Interviewer: What surface does this minibinder cover?

Designer: A strand and neighbouring helices of a bacterial tRNA/rRNA methyltransferase, or putative endonuclease. All structures and binding effects here are computed rather than measured.

Interviewer: The target is: MRLEPPRSHHISYVPFVYLLRCSDGSFYVGSTRDLEQRLTEHALGVVKGYTSKRRPVELLWSLETDRVDDAAELERQIKGWRRAKRLALVEGRLGDLRALARAGPHSEGR

The 81-residue starting binder is: MSLESLKRVLELVRKMREAVERGDFYIDEKGYIYINVEGREYPLPIEVTGEPAKKREQIVRFLKSLEAFLEEDIKKKEAEQ

Modelled complex:
Amino acid sequence: MRLEPPRSHHISYVPFVYLLRCSDGSFYVGSTRDLEQRLTEHALGVVKGYTSKRRPVELLWSLETDRVDDAAELERQIKGWRRAKRLALVEGRLGDLRALARAGPHSEGR
Amino acid sequence: MSLESLKRVLELVRKMREAVERGDFYIDEKGYIYINVEGREYPLPIEVTGEPAKKREQIVRFLKSLEAFLEEDIKKKEAEQ
Repeated sequence: MRLEPPRSHHISYVPFVYLLRCSDGSFYVGSTRDLEQRLTEHALGVVKGYTSKRRPVELLWSLETDRVDDAAELERQIKGWRRAKRLALVEGRLGDLRALARAGPHSEGR
Repeated sequence: MSLESLKRVLELVRKMREAVERGDFYIDEKGYIYINVEGREYPLPIEVTGEPAKKREQIVRFLKSLEAFLEEDIKKKEAEQ
């Protein structure tokens, strides 16, 4: 199980959005200013609610942003995505999902 | 407000993809990807496998997917205004 965060400096305020896979196969999206600490909290069950009941969890990906509010907004958007969109990012099958989500030709200038 | 945040994130993701396409990234000994954008390293912890060219292709594909989803979300929010 991959809960180890990527290398980061000891500087506080490194905002991330992240995606976890839970033990029941569901996904959890969150944002944080300290990814390493937050992943530890998820693993220990200290984050009350969804993930504490569905451990172990696995970090599937994260994205650092420049601003805290950017990470929070991206979290909100990903929470609104269908499971198929989240899977596409994990599996890298953008072409399959775009074809399924949109039928019809693209217009130049769109 | 929230539209501006999404546009900033989209711009960052595009710069990351462009950096990867020009080779301005590295993968460390643990397999973590770091992408250089305007003098900063941004980590991208995704799984990539195979030869270096295939790894770059996988990173670009992931970033393009994220770009496309953000572009779609931004278009929807703009249409709601």

Each mutant carries swaps in the best binder so far, the parent. Binder K75 has no steady target contact. Is the effect of K75F on affinity positive, negative or null?

Designer: Null, by prediction. The phenylalanine finds no steady partner either, so the parent stays.

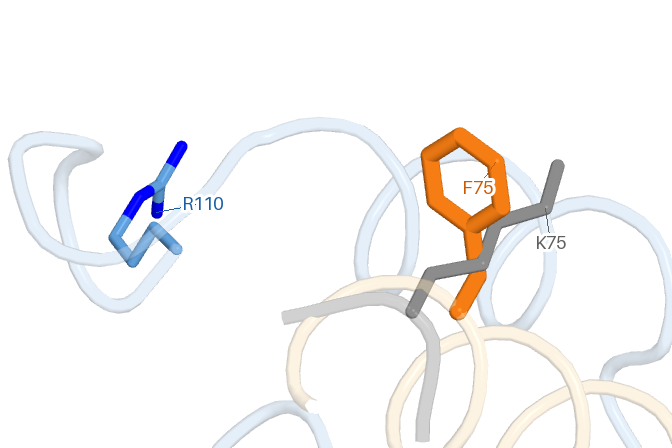
K75F near target R110, with the old side chain gray, the new one orange and target residues blue. Here and below, any dashes link polar atoms that lie close in one sampled model; the text follows the consensus of the predictions, so the two can differ.

Interviewer: In the binder's second helix, F69 rests against target W81, K85, A88 and L89. What does F69L do to complex formation?

Designer: It is predicted to leave it unaffected. Leucine meets target W81, K85, L89 and L97, apparently an adequate hydrophobic substitute.

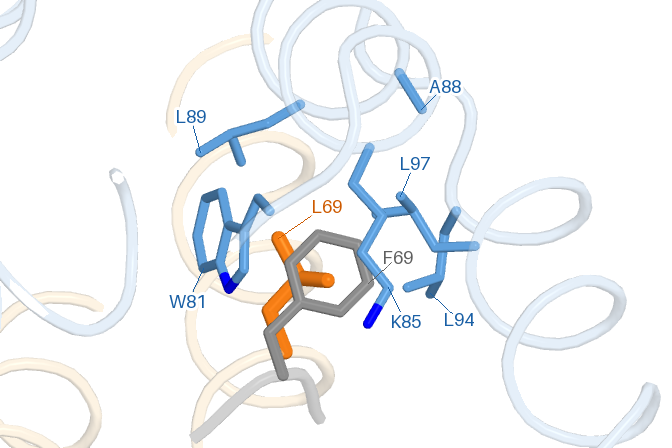
F69L with target W81, K85, L89 and L97.

Interviewer: In the binder's first helix, L6 touches target E73 and Q77. Is L6Y a gain, a loss or neutral?

Designer: A predicted loss. No reliable placement emerges for this mutant, so contacts cannot explain why.

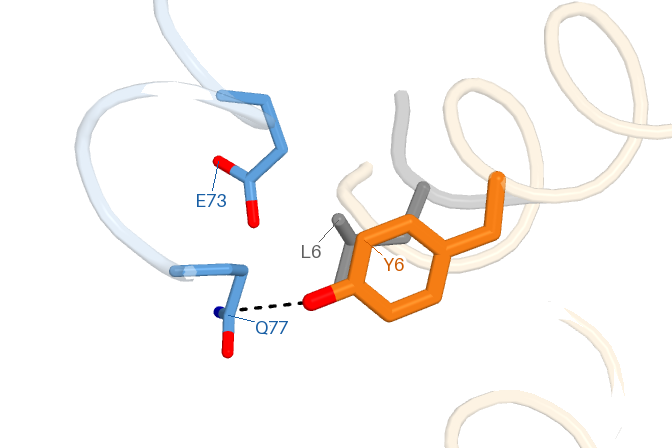
L6Y with target E73 and Q77.

Interviewer: On the binder's helices, V13 grazes target L63 and S65 touches target L94. How does V13F with S65T rank?

Designer: Above the parent in predicted binding, so both carry forward. The phenylalanine meets target L63 and L74, and the threonine target L89. Added hydrophobic contact may help, but neither swap can take sole credit.

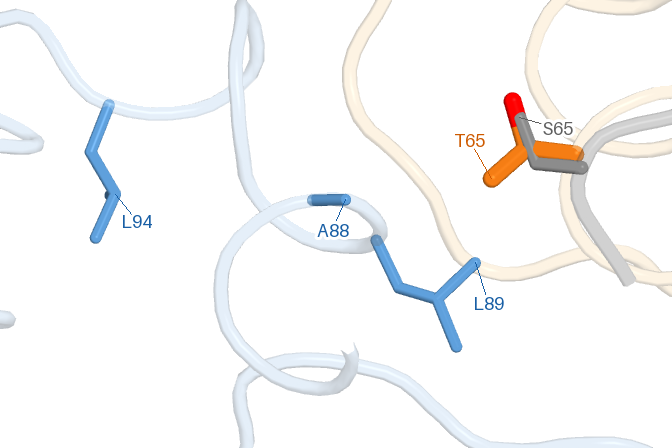
S65T with target A88, L89 and L94.

Interviewer: Binder R8 forms salt bridges with target D69 and D70, and binder R40 with target D66. Binder L66 touches target L63, W81 and L89. Do R8E, R40E and L66F together gain binding?

Designer: No, predicted binding is far worse, with no dependable structure. Acids facing acids may repel, and the ring may crowd its neighbours, but these effects cannot be separated.

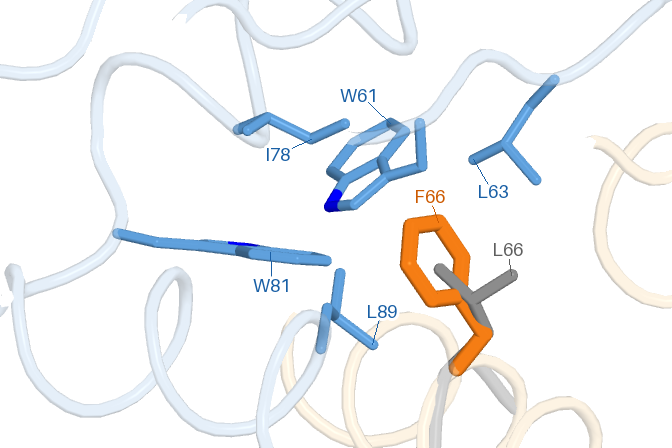
L66F laid onto the parent's pose, with target L63, W81 and L89.

Interviewer: On the binder's third strand, P45 touches target S62. Which way does P45Y move affinity?

Designer: The computed effect is positive, making this the parent. Tyrosine lies against target L59, L60 and W61 and forms a backbone hydrogen bond with S62. Proline lacks a backbone NH, so replacing it probably improves strand pairing.

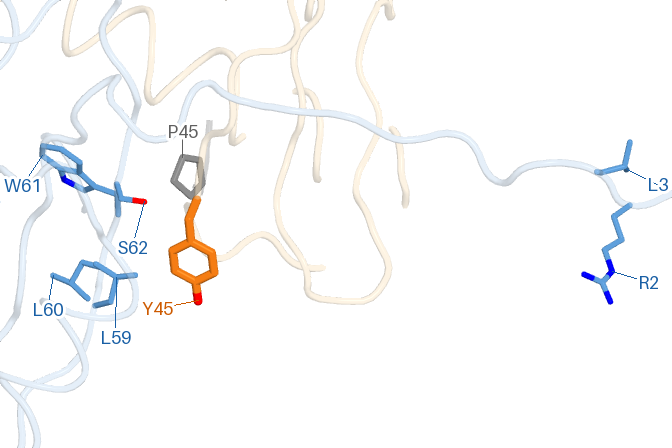
P45Y with target L59, L60, W61 and S62.

Interviewer: Binder loop residue I46 leans on target W61. What is the forecast for I46L?

Designer: Complex formation is predicted to be favoured, and the swap carries forward. Leucine only brushes target L60 and W61, which leaves the gain unexplained.

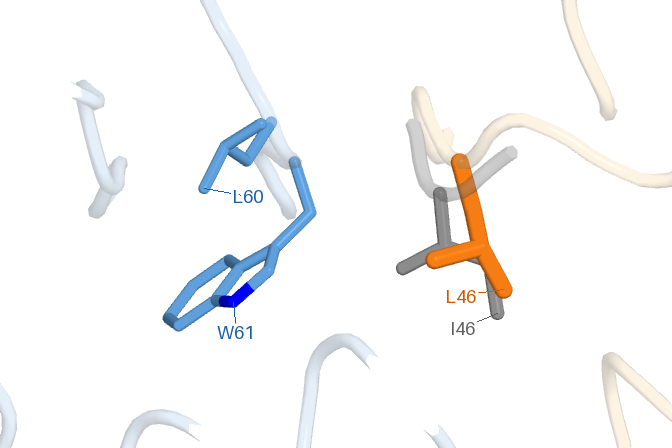
I46L with target L60 and W61.

Interviewer: Binder strand residue P43 touches target F16 and E64. How would you label P43V?

Designer: A predicted gain, and the new parent. Valine contacts target I11 and F16, while its backbone hydrogen-bonds to that of E64. Again, removing proline plausibly helps the strands pair.

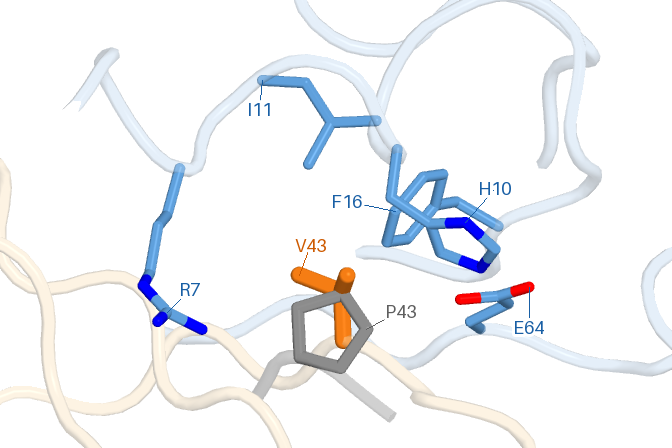
P43V with target I11, F16 and E64.

Interviewer: In the binder's second helix, D73 hydrogen-bonds to target W81. Where does D73E rank?

Designer: Level with the parent in modelled binding. The longer acid trades that bond for a salt bridge with target K85, seemingly an even exchange.

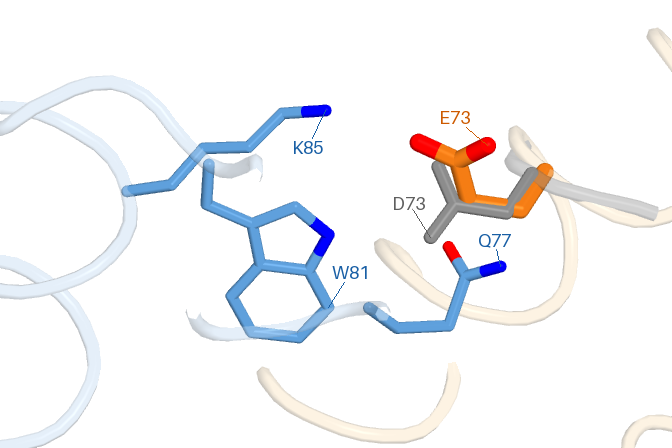
D73E with target Q77, W81 and K85.

Interviewer: Binder R8 lies against target R67 and pairs with D69 and D70, while binder L70 touches target L74. Does R8D with L70Y gain binding?

Designer: No, it is predicted to lose binding. Tyrosine reaches target L74, Q77 and W81, but aspartate has no steady partner. The lost salt bridges may outweigh any benefit from the ring.

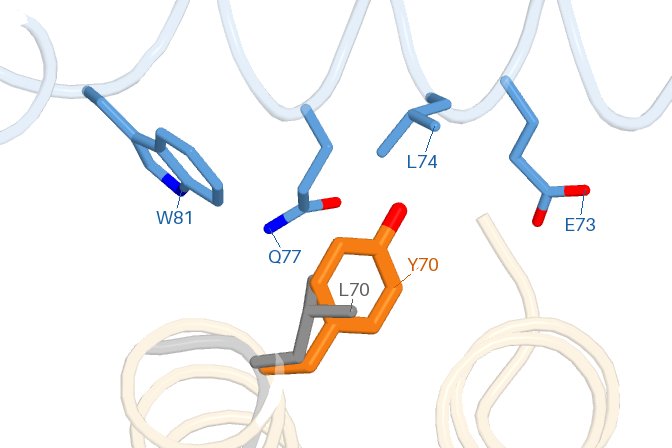
L70Y with target L74, Q77 and W81, the parent laid onto the mutant's pose.

Interviewer: Binder L6 touches target E73 and Q77, while binder strand residue D28 has no steady contact. What is the effect of L6H with D28Q?

Designer: Null for predicted affinity. Histidine keeps target Q77, perhaps enough here, and glutamine remains unengaged.

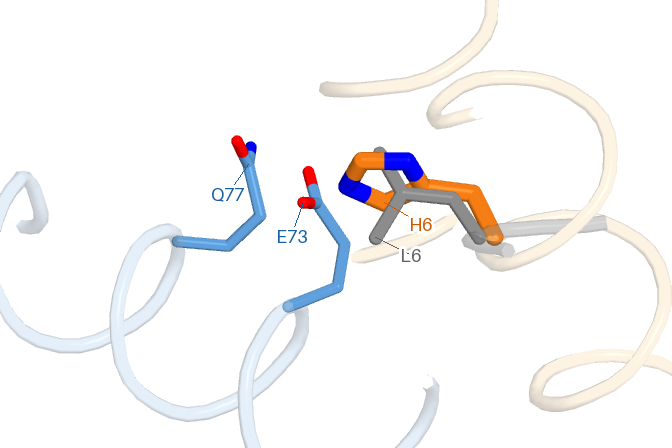
L6H with target E73 and Q77.

Interviewer: Binder loop residue E47 sits near target E58 and pairs with R93, and binder T65 touches target L89. What do you expect from E47L with T65I?

Designer: Complex formation is predicted to be unaffected. Leucine meets target E58 and L60, with a backbone hydrogen bond to the latter, while isoleucine spans target L89, G92, R93 and L94. Losing the salt bridge and some packing elsewhere may offset this.

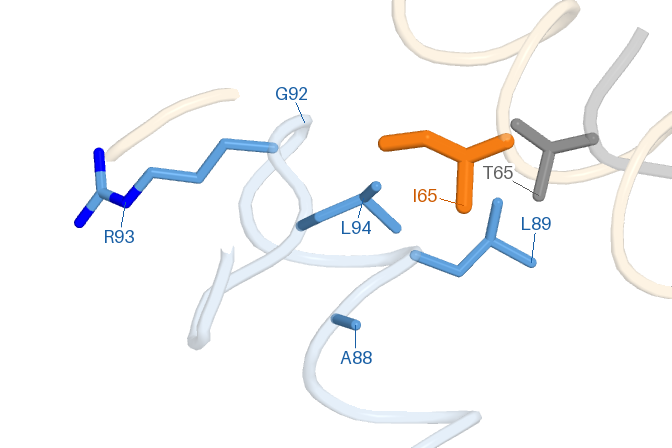
T65I with target L89, G92, R93 and L94.

Interviewer: Binder strand residue L44 rests on target L63. Is L44R a gain, a loss or neutral?

Designer: A computed loss. Arginine only skims target S62 and L63, and binder V43 loses its backbone pairing with target E64. A charge probably suits this hydrophobic spot poorly.

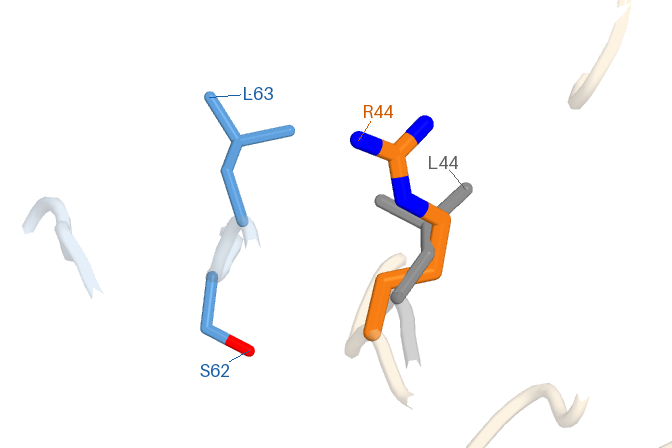
L44R with target S62 and L63.

Interviewer: Binder F69 now touches target W81, K85 and A88. How does F69L rank against this parent?

Designer: Level, according to the prediction. Leucine retains target W81 and K85, again suggesting that the ring is dispensable.

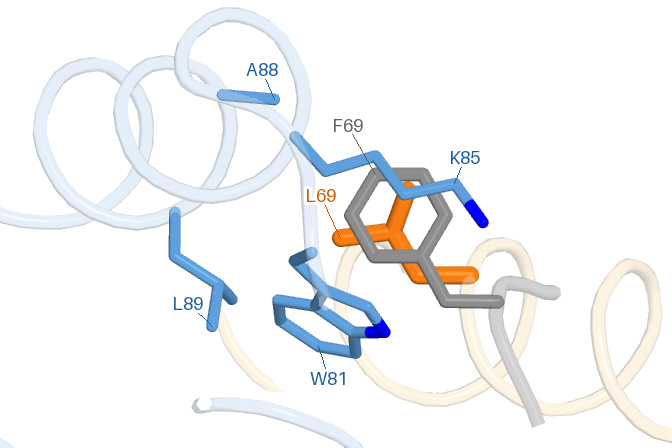
F69L with target W81, K85, A88 and L89.

Interviewer: Binder F13 touches target L63 and L74, binder Y26 has no steady contact, and binder L46 grazes target L60 and W61. Do F13V, Y26W and L46I together gain binding?

Designer: Yes, by prediction, and all three carry forward. Valine just grazes target L63, isoleucine regains target W61, and tryptophan, on the first strand, has no steady partner. Elsewhere, binder K30 and Y32 gain contacts with target E36, which may help. Two swaps undo earlier ones, and no single cause is isolated.

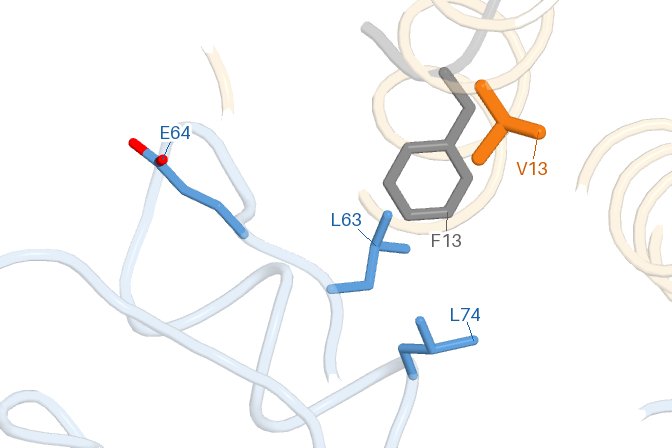
F13V with target L63, E64 and L74.

Interviewer: Binder L6 still touches target E73 and Q77. Is L6Y positive, negative or null in this parent?

Designer: The expected effect is null. Tyrosine settles against target L74 and Q77. Given its earlier loss, its effect apparently depends on the surrounding binder.

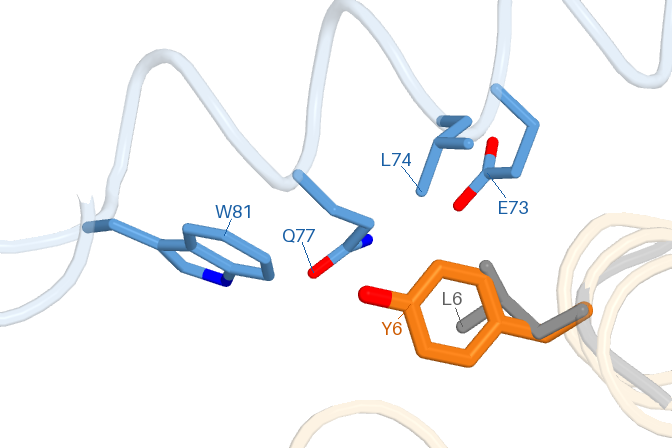
L6Y with target E73, L74, Q77 and W81.

Interviewer: In the binder's first helix, M16 touches target L63. How does M16R affect complex formation?

Designer: No change is predicted. Arginine keeps that contact, perhaps through its long hydrocarbon stem, and hydrogen-bonds to the backbone of target E64 without evident benefit.

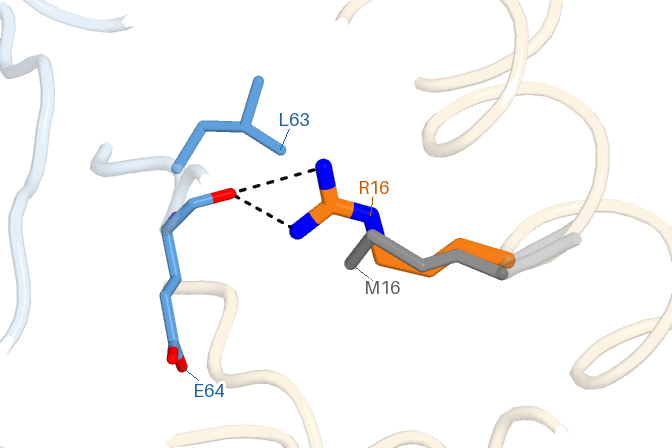
M16R with target L63 and E64.

Interviewer: Which design is best overall?

Designer: The one carrying Y26W, P43V, P45Y and S65T, predicted to bind far better than the start: MSLESLKRVLELVRKMREAVERGDFWIDEKGYIYINVEGREYVLYIEVTGEPAKKREQIVRFLKTLEAFLEEDIKKKEAEQ

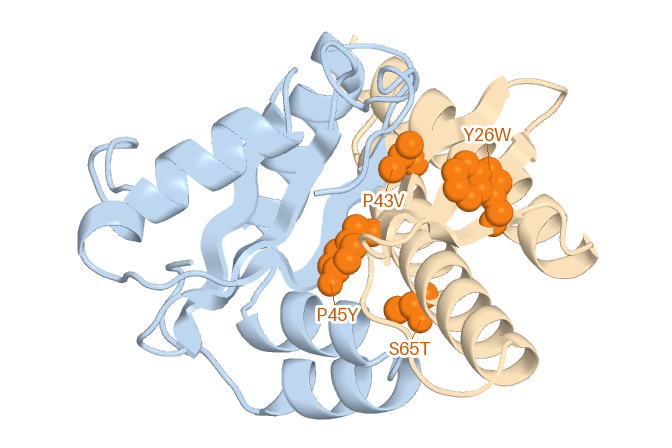
The final complex, target pale blue and binder pale orange, with side chains that differ from the start as orange spheres.

Interviewer: What does this target want from a binder?

Designer: The predictions favour a strand that pairs with the backbone of target S62 and E64, with valine at binder position 43 and tyrosine at 45 rather than prolines. Between them, leucine suits target L63 better than arginine does.

They also favour hydrophobic side chains at binder positions 62, 66 and 69, covering target W61, W81 and L89, with either phenylalanine or leucine at 69. Binder acids at 72 and 73 complement target K85, while binder R8 complements target D69 and D70. An acid at position 8 looks worth avoiding, though it appears only alongside other swaps, and extra contacts alone do not ensure better predicted binding.